Interviewer: The starting design is an 81-residue minibinder against the ascorbate-specific PTS system EIIA component from Helcococcus.

Target: MDITKIIKKENISIIDKKLNWKEAIRLAASPLVEQGYVEKRYPEEIIKNTLEFGPYYILVEDVAFLHVRPEQGVISDQIGILLNKIPVSFSKGDKSKDVKLFITFAAECSENHLEIMQLLAEILGDEDKIKSLLDSVDENEIYNLITNF

Starting binder: QDELEEAIEEILEEEDDPLTLIKKAAKLLAKQNPKFASILENSQKKSEKEQKGLGRVIQALHKRKIPSEKIYNFLKGYFKQ

How does it sit?

Designer: Helices 4 and 5 face the target. The binder's Val57, Ala60, Leu61 and Phe74 cover a largely hydrophobic patch made of target Tyr56, Leu59, Met117, Ala121 and Leu124. Around it, binder Lys49 forms a salt bridge with target Glu111, and the terminal Gln81 hydrogen-bonds to target Asn49, Tyr56, His67 and Arg69. All structures and outcomes here are computed, with no affinity measurements behind them.

Interviewer: The first trial is R56L, in helix 4, where the binder's arginine grazes target Gln118. Should I prioritize it?

Designer: No particular reason to; predicted binding is unchanged. Leucine also just brushes Gln118, so this position seems peripheral. The starting design remains the parent sequence, the best so far and the base for the next trial.

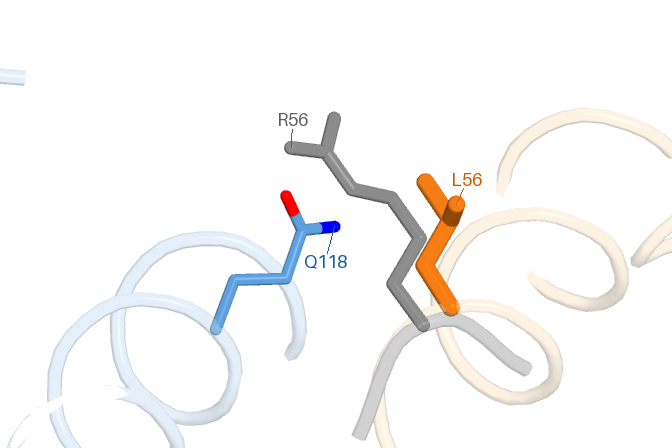
R56L beside target Gln118, with the old side chain gray, the new one orange and target residues blue. These views use one predicted model apiece and draw its polar contacts as dashes; a bond that most other predictions lack is treated as absent in the text.

Interviewer: In R64A/K80R, binder Arg64 lies against target Leu124, Gly125 and Glu127, hydrogen-bonding to the Leu124 backbone, while Lys80 rests on target Phe53. Does the pair undermine the parent sequence?

Designer: No, it keeps pace in the predictions and isn't adopted. Ala64 makes only faint contact, while Arg80 keeps Phe53 and adds a salt bridge to target Glu52. Gains and losses may cancel.

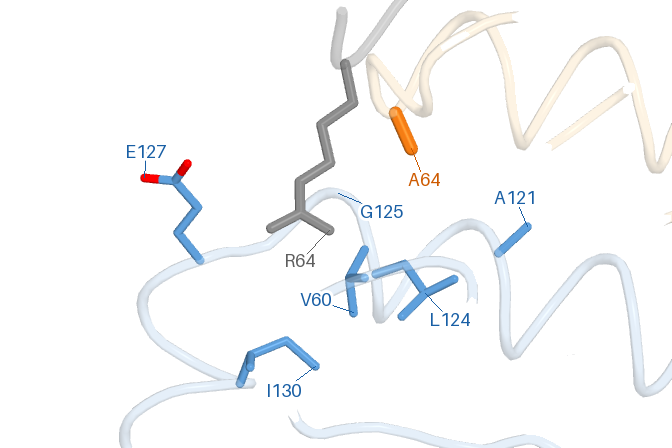
R64A near target Leu124, Gly125 and Glu127.

Interviewer: With I66V/G77A, the binder's loop residue Ile66 skims target Leu59 and Val60, and Gly77 in helix 5 hardly reaches target Phe53 and Tyr56. Verdict?

Designer: Beneficial, as modelled, and both are carried forward. Val66 remains marginal, but Ala77 now nestles against both rings. Its methyl group plausibly fills a gap and steadies the helix, although neither substitution is tried alone.

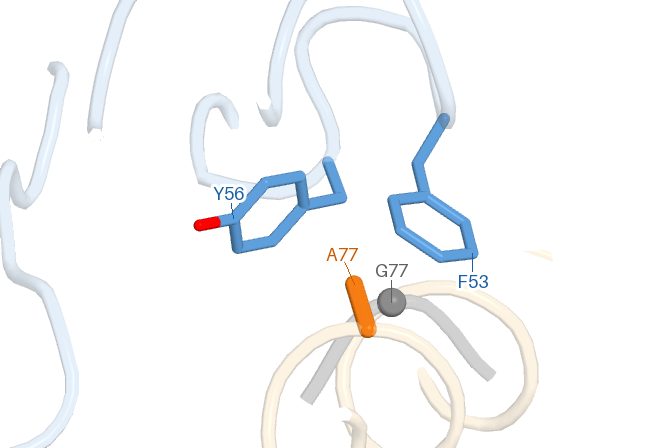
G77A beside target Phe53 and Tyr56.

Interviewer: Take F74V/Q81G. Binder Phe74 sits on target Tyr56 and Leu59, and Gln81 now only brushes target Asn49, Arg69 and Gln72. Harmful or helpful?

Designer: Very harmful, apparently. Predicted binding falls steeply, and the binder can't be placed reliably. I suspect the loss of the large ring over the hydrophobic patch, but the glycine could contribute.

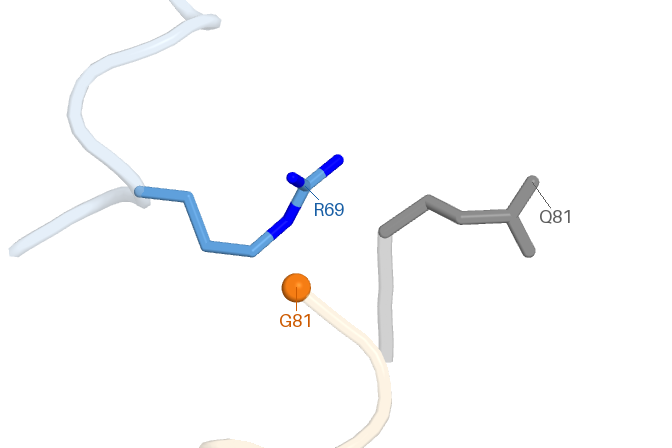
Q81G near target Arg69, with the variant laid onto the earlier design's pose.

Interviewer: E50Y/R56W/V57F puts aromatics along helix 4. The original residues touch target His113, Gln118, and Met117 with Ala121, respectively. Should I prioritize it?

Designer: No, predicted binding falls. Each ring keeps the old partners and finds another: Tyr50 reaches target Ser110, Trp56 target Ala121, and Phe57 target Leu59. The added contacts don't explain the decline, though so much bulk may make the helix harder to seat.

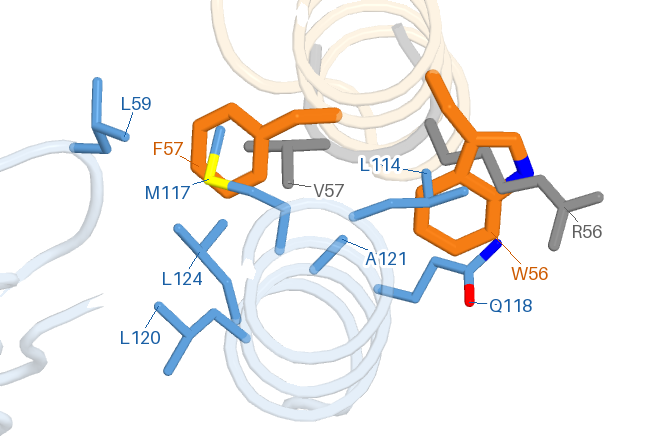
V57F and R56W near target Leu59, Met117, Gln118 and Ala121.

Interviewer: For G53M/K80H, binder Gly53 in helix 4 lies just within reach of target Leu114 and Met117, and Lys80 leans on target Phe53. Does this weaken the parent sequence?

Designer: Yes, it is predicted to. Met53 meets Leu114 and His80 retains Phe53, but binder Glu50 loses target His113 and binder Phe74 loses target Tyr56. Methionine may crowd the interface, or histidine may replace lysine poorly.

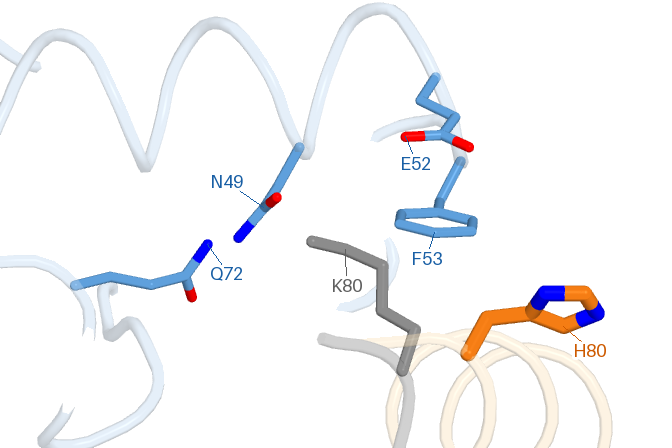
K80H near target Asn49, Glu52, Phe53 and Gln72.

Interviewer: K52E reverses a charge in helix 4, at a lysine with no lasting target contact. Your verdict?

Designer: Neutral, by prediction, so it is left behind. The glutamate touches target Leu114, but a charged side chain probably gains little from leucine.

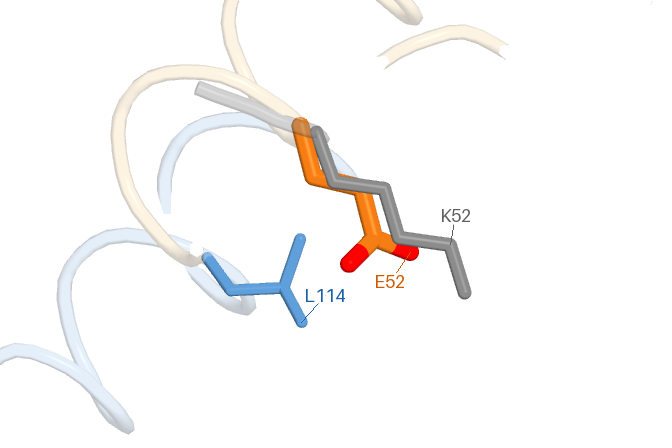
K52E beside target Leu114.

Interviewer: Now R64A alone. In this parent sequence, Arg64 contacts target Val60, Leu124 and Gly125, hydrogen-bonds to the Leu124 backbone and forms a salt bridge with target Glu127. Harmful or helpful?

Designer: Helpful, the predictions suggest, and it joins the parent sequence. Ala64 keeps only Leu124, and the pose shifts, bringing binder Glu50 and Leu54 onto target Leu114. Removing the long side chain may let the helix settle differently. It was neutral alongside K80R in the starting design, so context seems to matter.

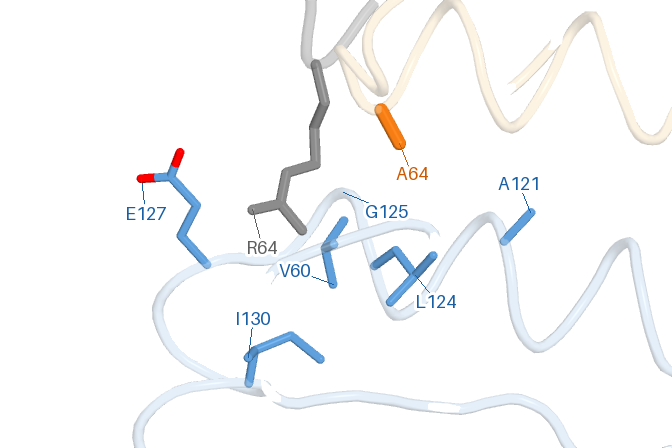
R64A near target Val60, Leu124, Gly125 and Glu127.

Interviewer: Consider K49E/R56Q/P67V. Binder Lys49 lies against target Glu111, while Arg56 and the loop's Pro67 only skim target Gln118 and Leu59, respectively. Worth prioritizing?

Designer: No, predicted binding drops sharply, with no dependable pose. Glu49 could repel Glu111, and replacing proline could loosen the loop between the binding helices. The trial can't separate the three substitutions.

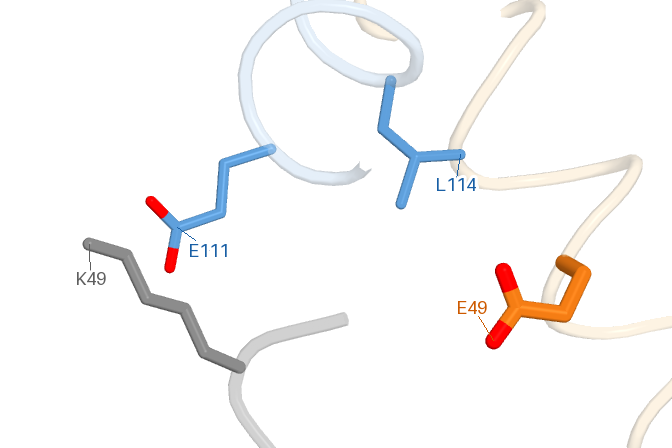
K49E near target Glu111 and Leu114, with the variant laid onto the earlier design's pose.

Interviewer: K70R/F74Y changes helix 5, where Lys70 touches target Leu59 and Phe74 now touches target Met117. Does it undermine what already works?

Designer: No, it builds on it, with better predicted binding, and both are kept. Arg70 retains Leu59 and hydrogen-bonds to the backbones of target Ile58 and Ser96, plus the Ser96 side chain. Tyr74 spans Leu59 and Met117. Arginine's several donors probably suit those loops while tyrosine preserves the ring, but the credit is shared.

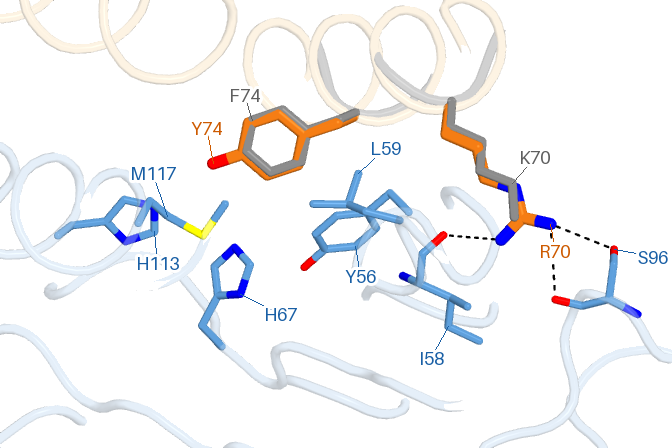
K70R and F74Y near target Ile58, Leu59, Ser96 and Met117.

Interviewer: In L61I/R70V/Y78F, binder Leu61 contacts target Leu59 and Ala121, Arg70 makes those loop hydrogen bonds, and Tyr78 rests on target Leu114. Verdict?

Designer: Strongly detrimental in the predictions. Ile61 and Val70 touch only Leu59, while Phe78 keeps Leu114. Valine's side chain can't hydrogen-bond, so the lost links to Ile58 and Ser96 are a likely cost, perhaps compounded by isoleucine's different shape.

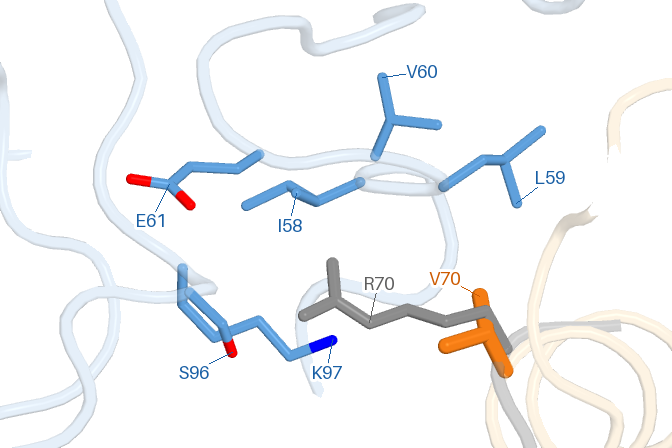
R70V near target Ile58, Leu59 and Ser96.

Interviewer: What of K49Y/Y74S/A77L? Binder Lys49 pairs with target Glu111, Tyr74 covers target Leu59 and Met117, and Ala77 meets target Phe53 and Tyr56. Helpful or harmful?

Designer: Harmful, with a large predicted loss. Tyr49 finds no steady partner, and Ser74 scarcely reaches target Tyr56 and Leu59. Leu77 adds target Asn49 and Arg69, but that apparently can't compensate. Again, a steep decline accompanies removal of the ring at 74.

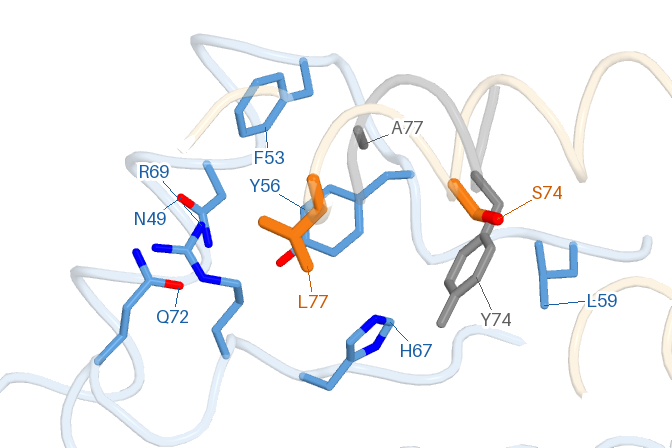
A77L and Y74S near target Asn49, Phe53, Tyr56, Leu59 and Arg69.

Interviewer: K49S changes only the lysine that forms the salt bridge with target Glu111. Should it be a priority?

Designer: Not especially; expected binding holds level, and the parent sequence stays. Serine makes no steady contact, so the salt bridge looks dispensable. Its loss alone is unlikely to explain the earlier declines involving this position.

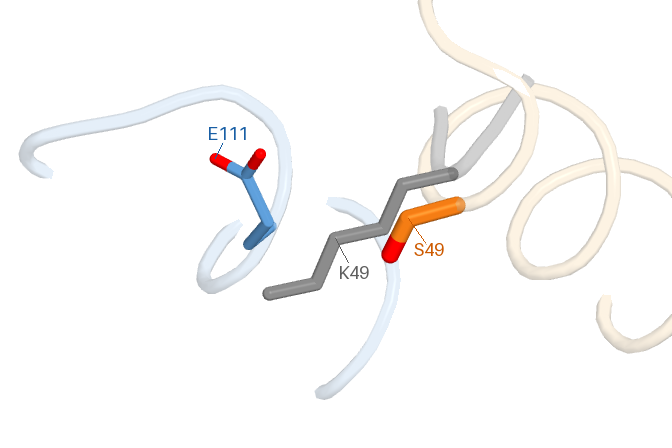
K49S beside target Glu111.

Interviewer: Y74D/A77L replaces the binder's tyrosine on target Leu59 and Met117, and its alanine on target Phe53 and Tyr56. Does that undermine the parent sequence?

Designer: Yes, severely, according to the predictions. The pose moves, Asp74 merely grazes Met117, and Leu77 has no stable contact. A short, charged side chain should suit this hydrophobic surface poorly. Leu77 appears only with changes at 74, so its own effect is unresolved.

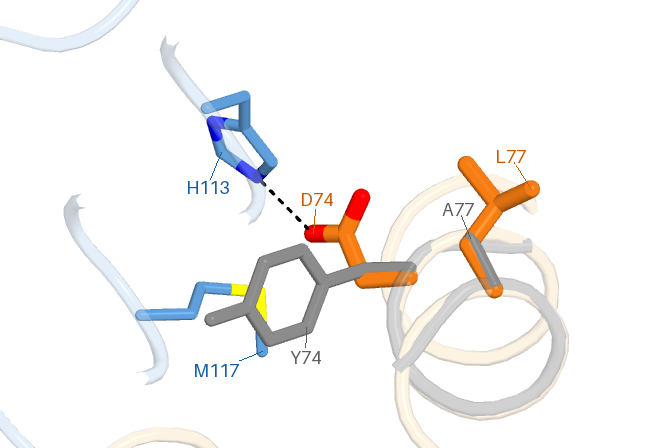
Y74D and A77L near target His113 and Met117, with the old binder laid onto the new pose.

Interviewer: Q81F alters the binder's terminal glutamine, which hydrogen-bonds to target Asn49 and lies against target Phe53 and Arg69. What's the verdict?

Designer: Neutral, as computed, and it isn't taken up. Phenylalanine keeps only Phe53. Either aromatic packing offsets the lost hydrogen bond, or this end contributes little.

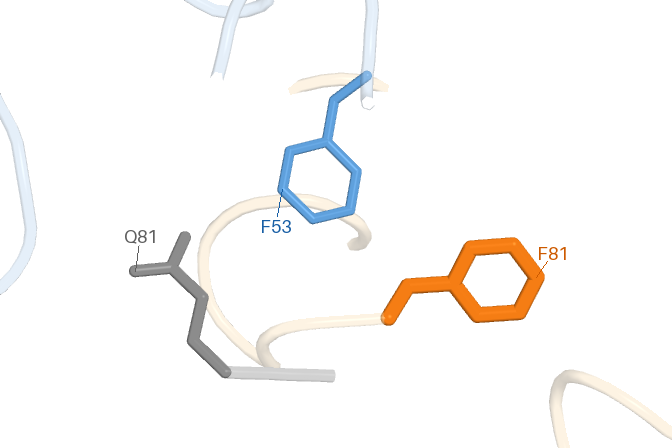
Q81F beside target Phe53, with the old binder laid onto the new pose.

Interviewer: In D16K/F79L/K80R, binder Asp16 in a loop and Phe79 in helix 5 have no regular target contact, while Lys80 touches target Phe53. Harmful or helpful?

Designer: Apparently helpful: predicted binding improves, and all three go forward. Lys16 and Leu79 remain off the interface, Arg80 stays on Phe53, and binder Arg70 gains target Lys97. The contacts offer little explanation; overall charge or the binder's own packing may matter.

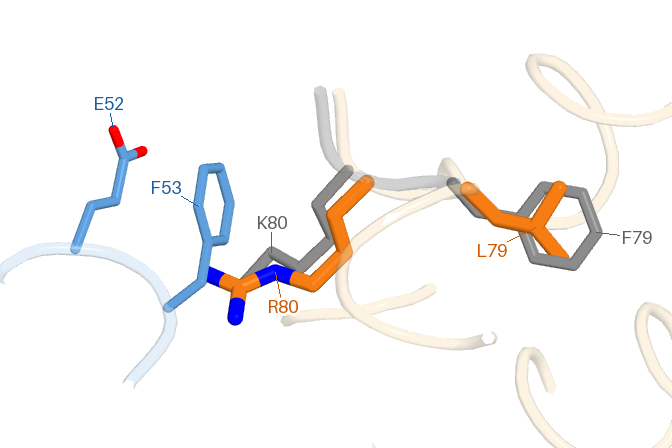
K80R and F79L near target Glu52 and Phe53.

Interviewer: L40V/N42R sits in helix 3, where neither original residue steadily touches the target. Would you prioritize it?

Designer: I see no reason to, since predicted binding is about the same. Neither replacement engages the target, which probably accounts for the indifference. The parent sequence stands.

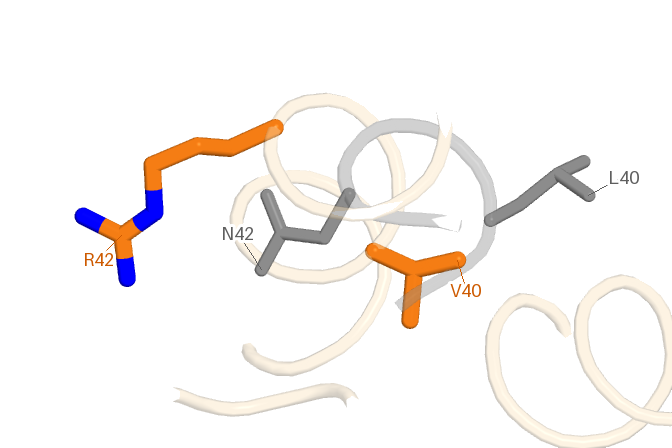
L40V and N42R, with no target residue close enough to be drawn.

Interviewer: For V57T/Y74F/Y78E, binder Val57 contacts target Leu114, Met117 and Gln118. Tyr74 covers target Leu59 and Met117 and now hydrogen-bonds to target His113, and Tyr78 lies on target Leu114. Does this undermine the parent sequence?

Designer: Yes, modelled binding weakens. Thr57 keeps only Met117, Phe74 retains its packing without the hydrogen bond, and Glu78 trades Leu114 for a hydrogen bond to target His67. Uncovering Leu114 with two more polar residues is a plausible cost, though the missing hydroxyl at 74 may count too.

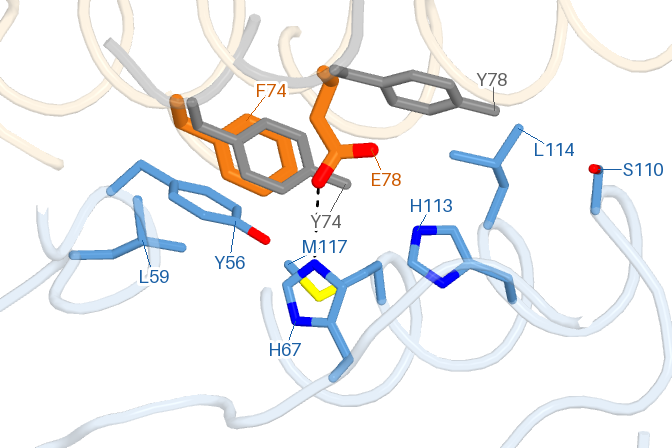
Y74F and Y78E near target Leu59, His67, His113, Leu114 and Met117.

Interviewer: Which design comes out best overall?

Designer: The one carrying D16K/R64A/I66V/K70R/F74Y/G77A/F79L/K80R. It is predicted to bind far better than the start, with a confidently modelled interface.

Final binder: QDELEEAIEEILEEEKDPLTLIKKAAKLLAKQNPKFASILENSQKKSEKEQKGLGRVIQALHKAKVPSERIYNYLKAYLRQ

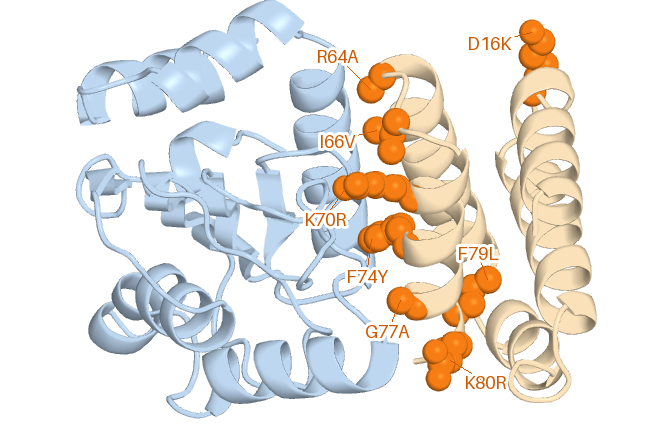
The whole final complex, with the target pale blue, the binder pale orange and side chains that differ from the start as orange spheres.

Interviewer: What does this target want from a binder?

Designer: The predictions favor hydrophobic coverage of target Leu59, Leu114, Met117 and Ala121, supplied by the binder's Leu54, Val57, Leu61, Tyr78 and an aromatic at 74, where tyrosine can also hydrogen-bond to target His113. They favor arginine at 70 for the target loops around Ile58 and Ser96, alanine at 77 against target Phe53 and Tyr56, and alanine at 64 beside target Leu124. Arginine fits at 80, while the salt bridge from 49 and the glutamine at 81 look optional.

They disfavor small or charged residues at 74, valine at 70, polar replacements at 57 and 78, and several bulky additions along helix 4. Those warnings come from combined substitutions, so individual blame is uncertain. Of the preferences, only alanine at 64 shows a predicted gain on its own.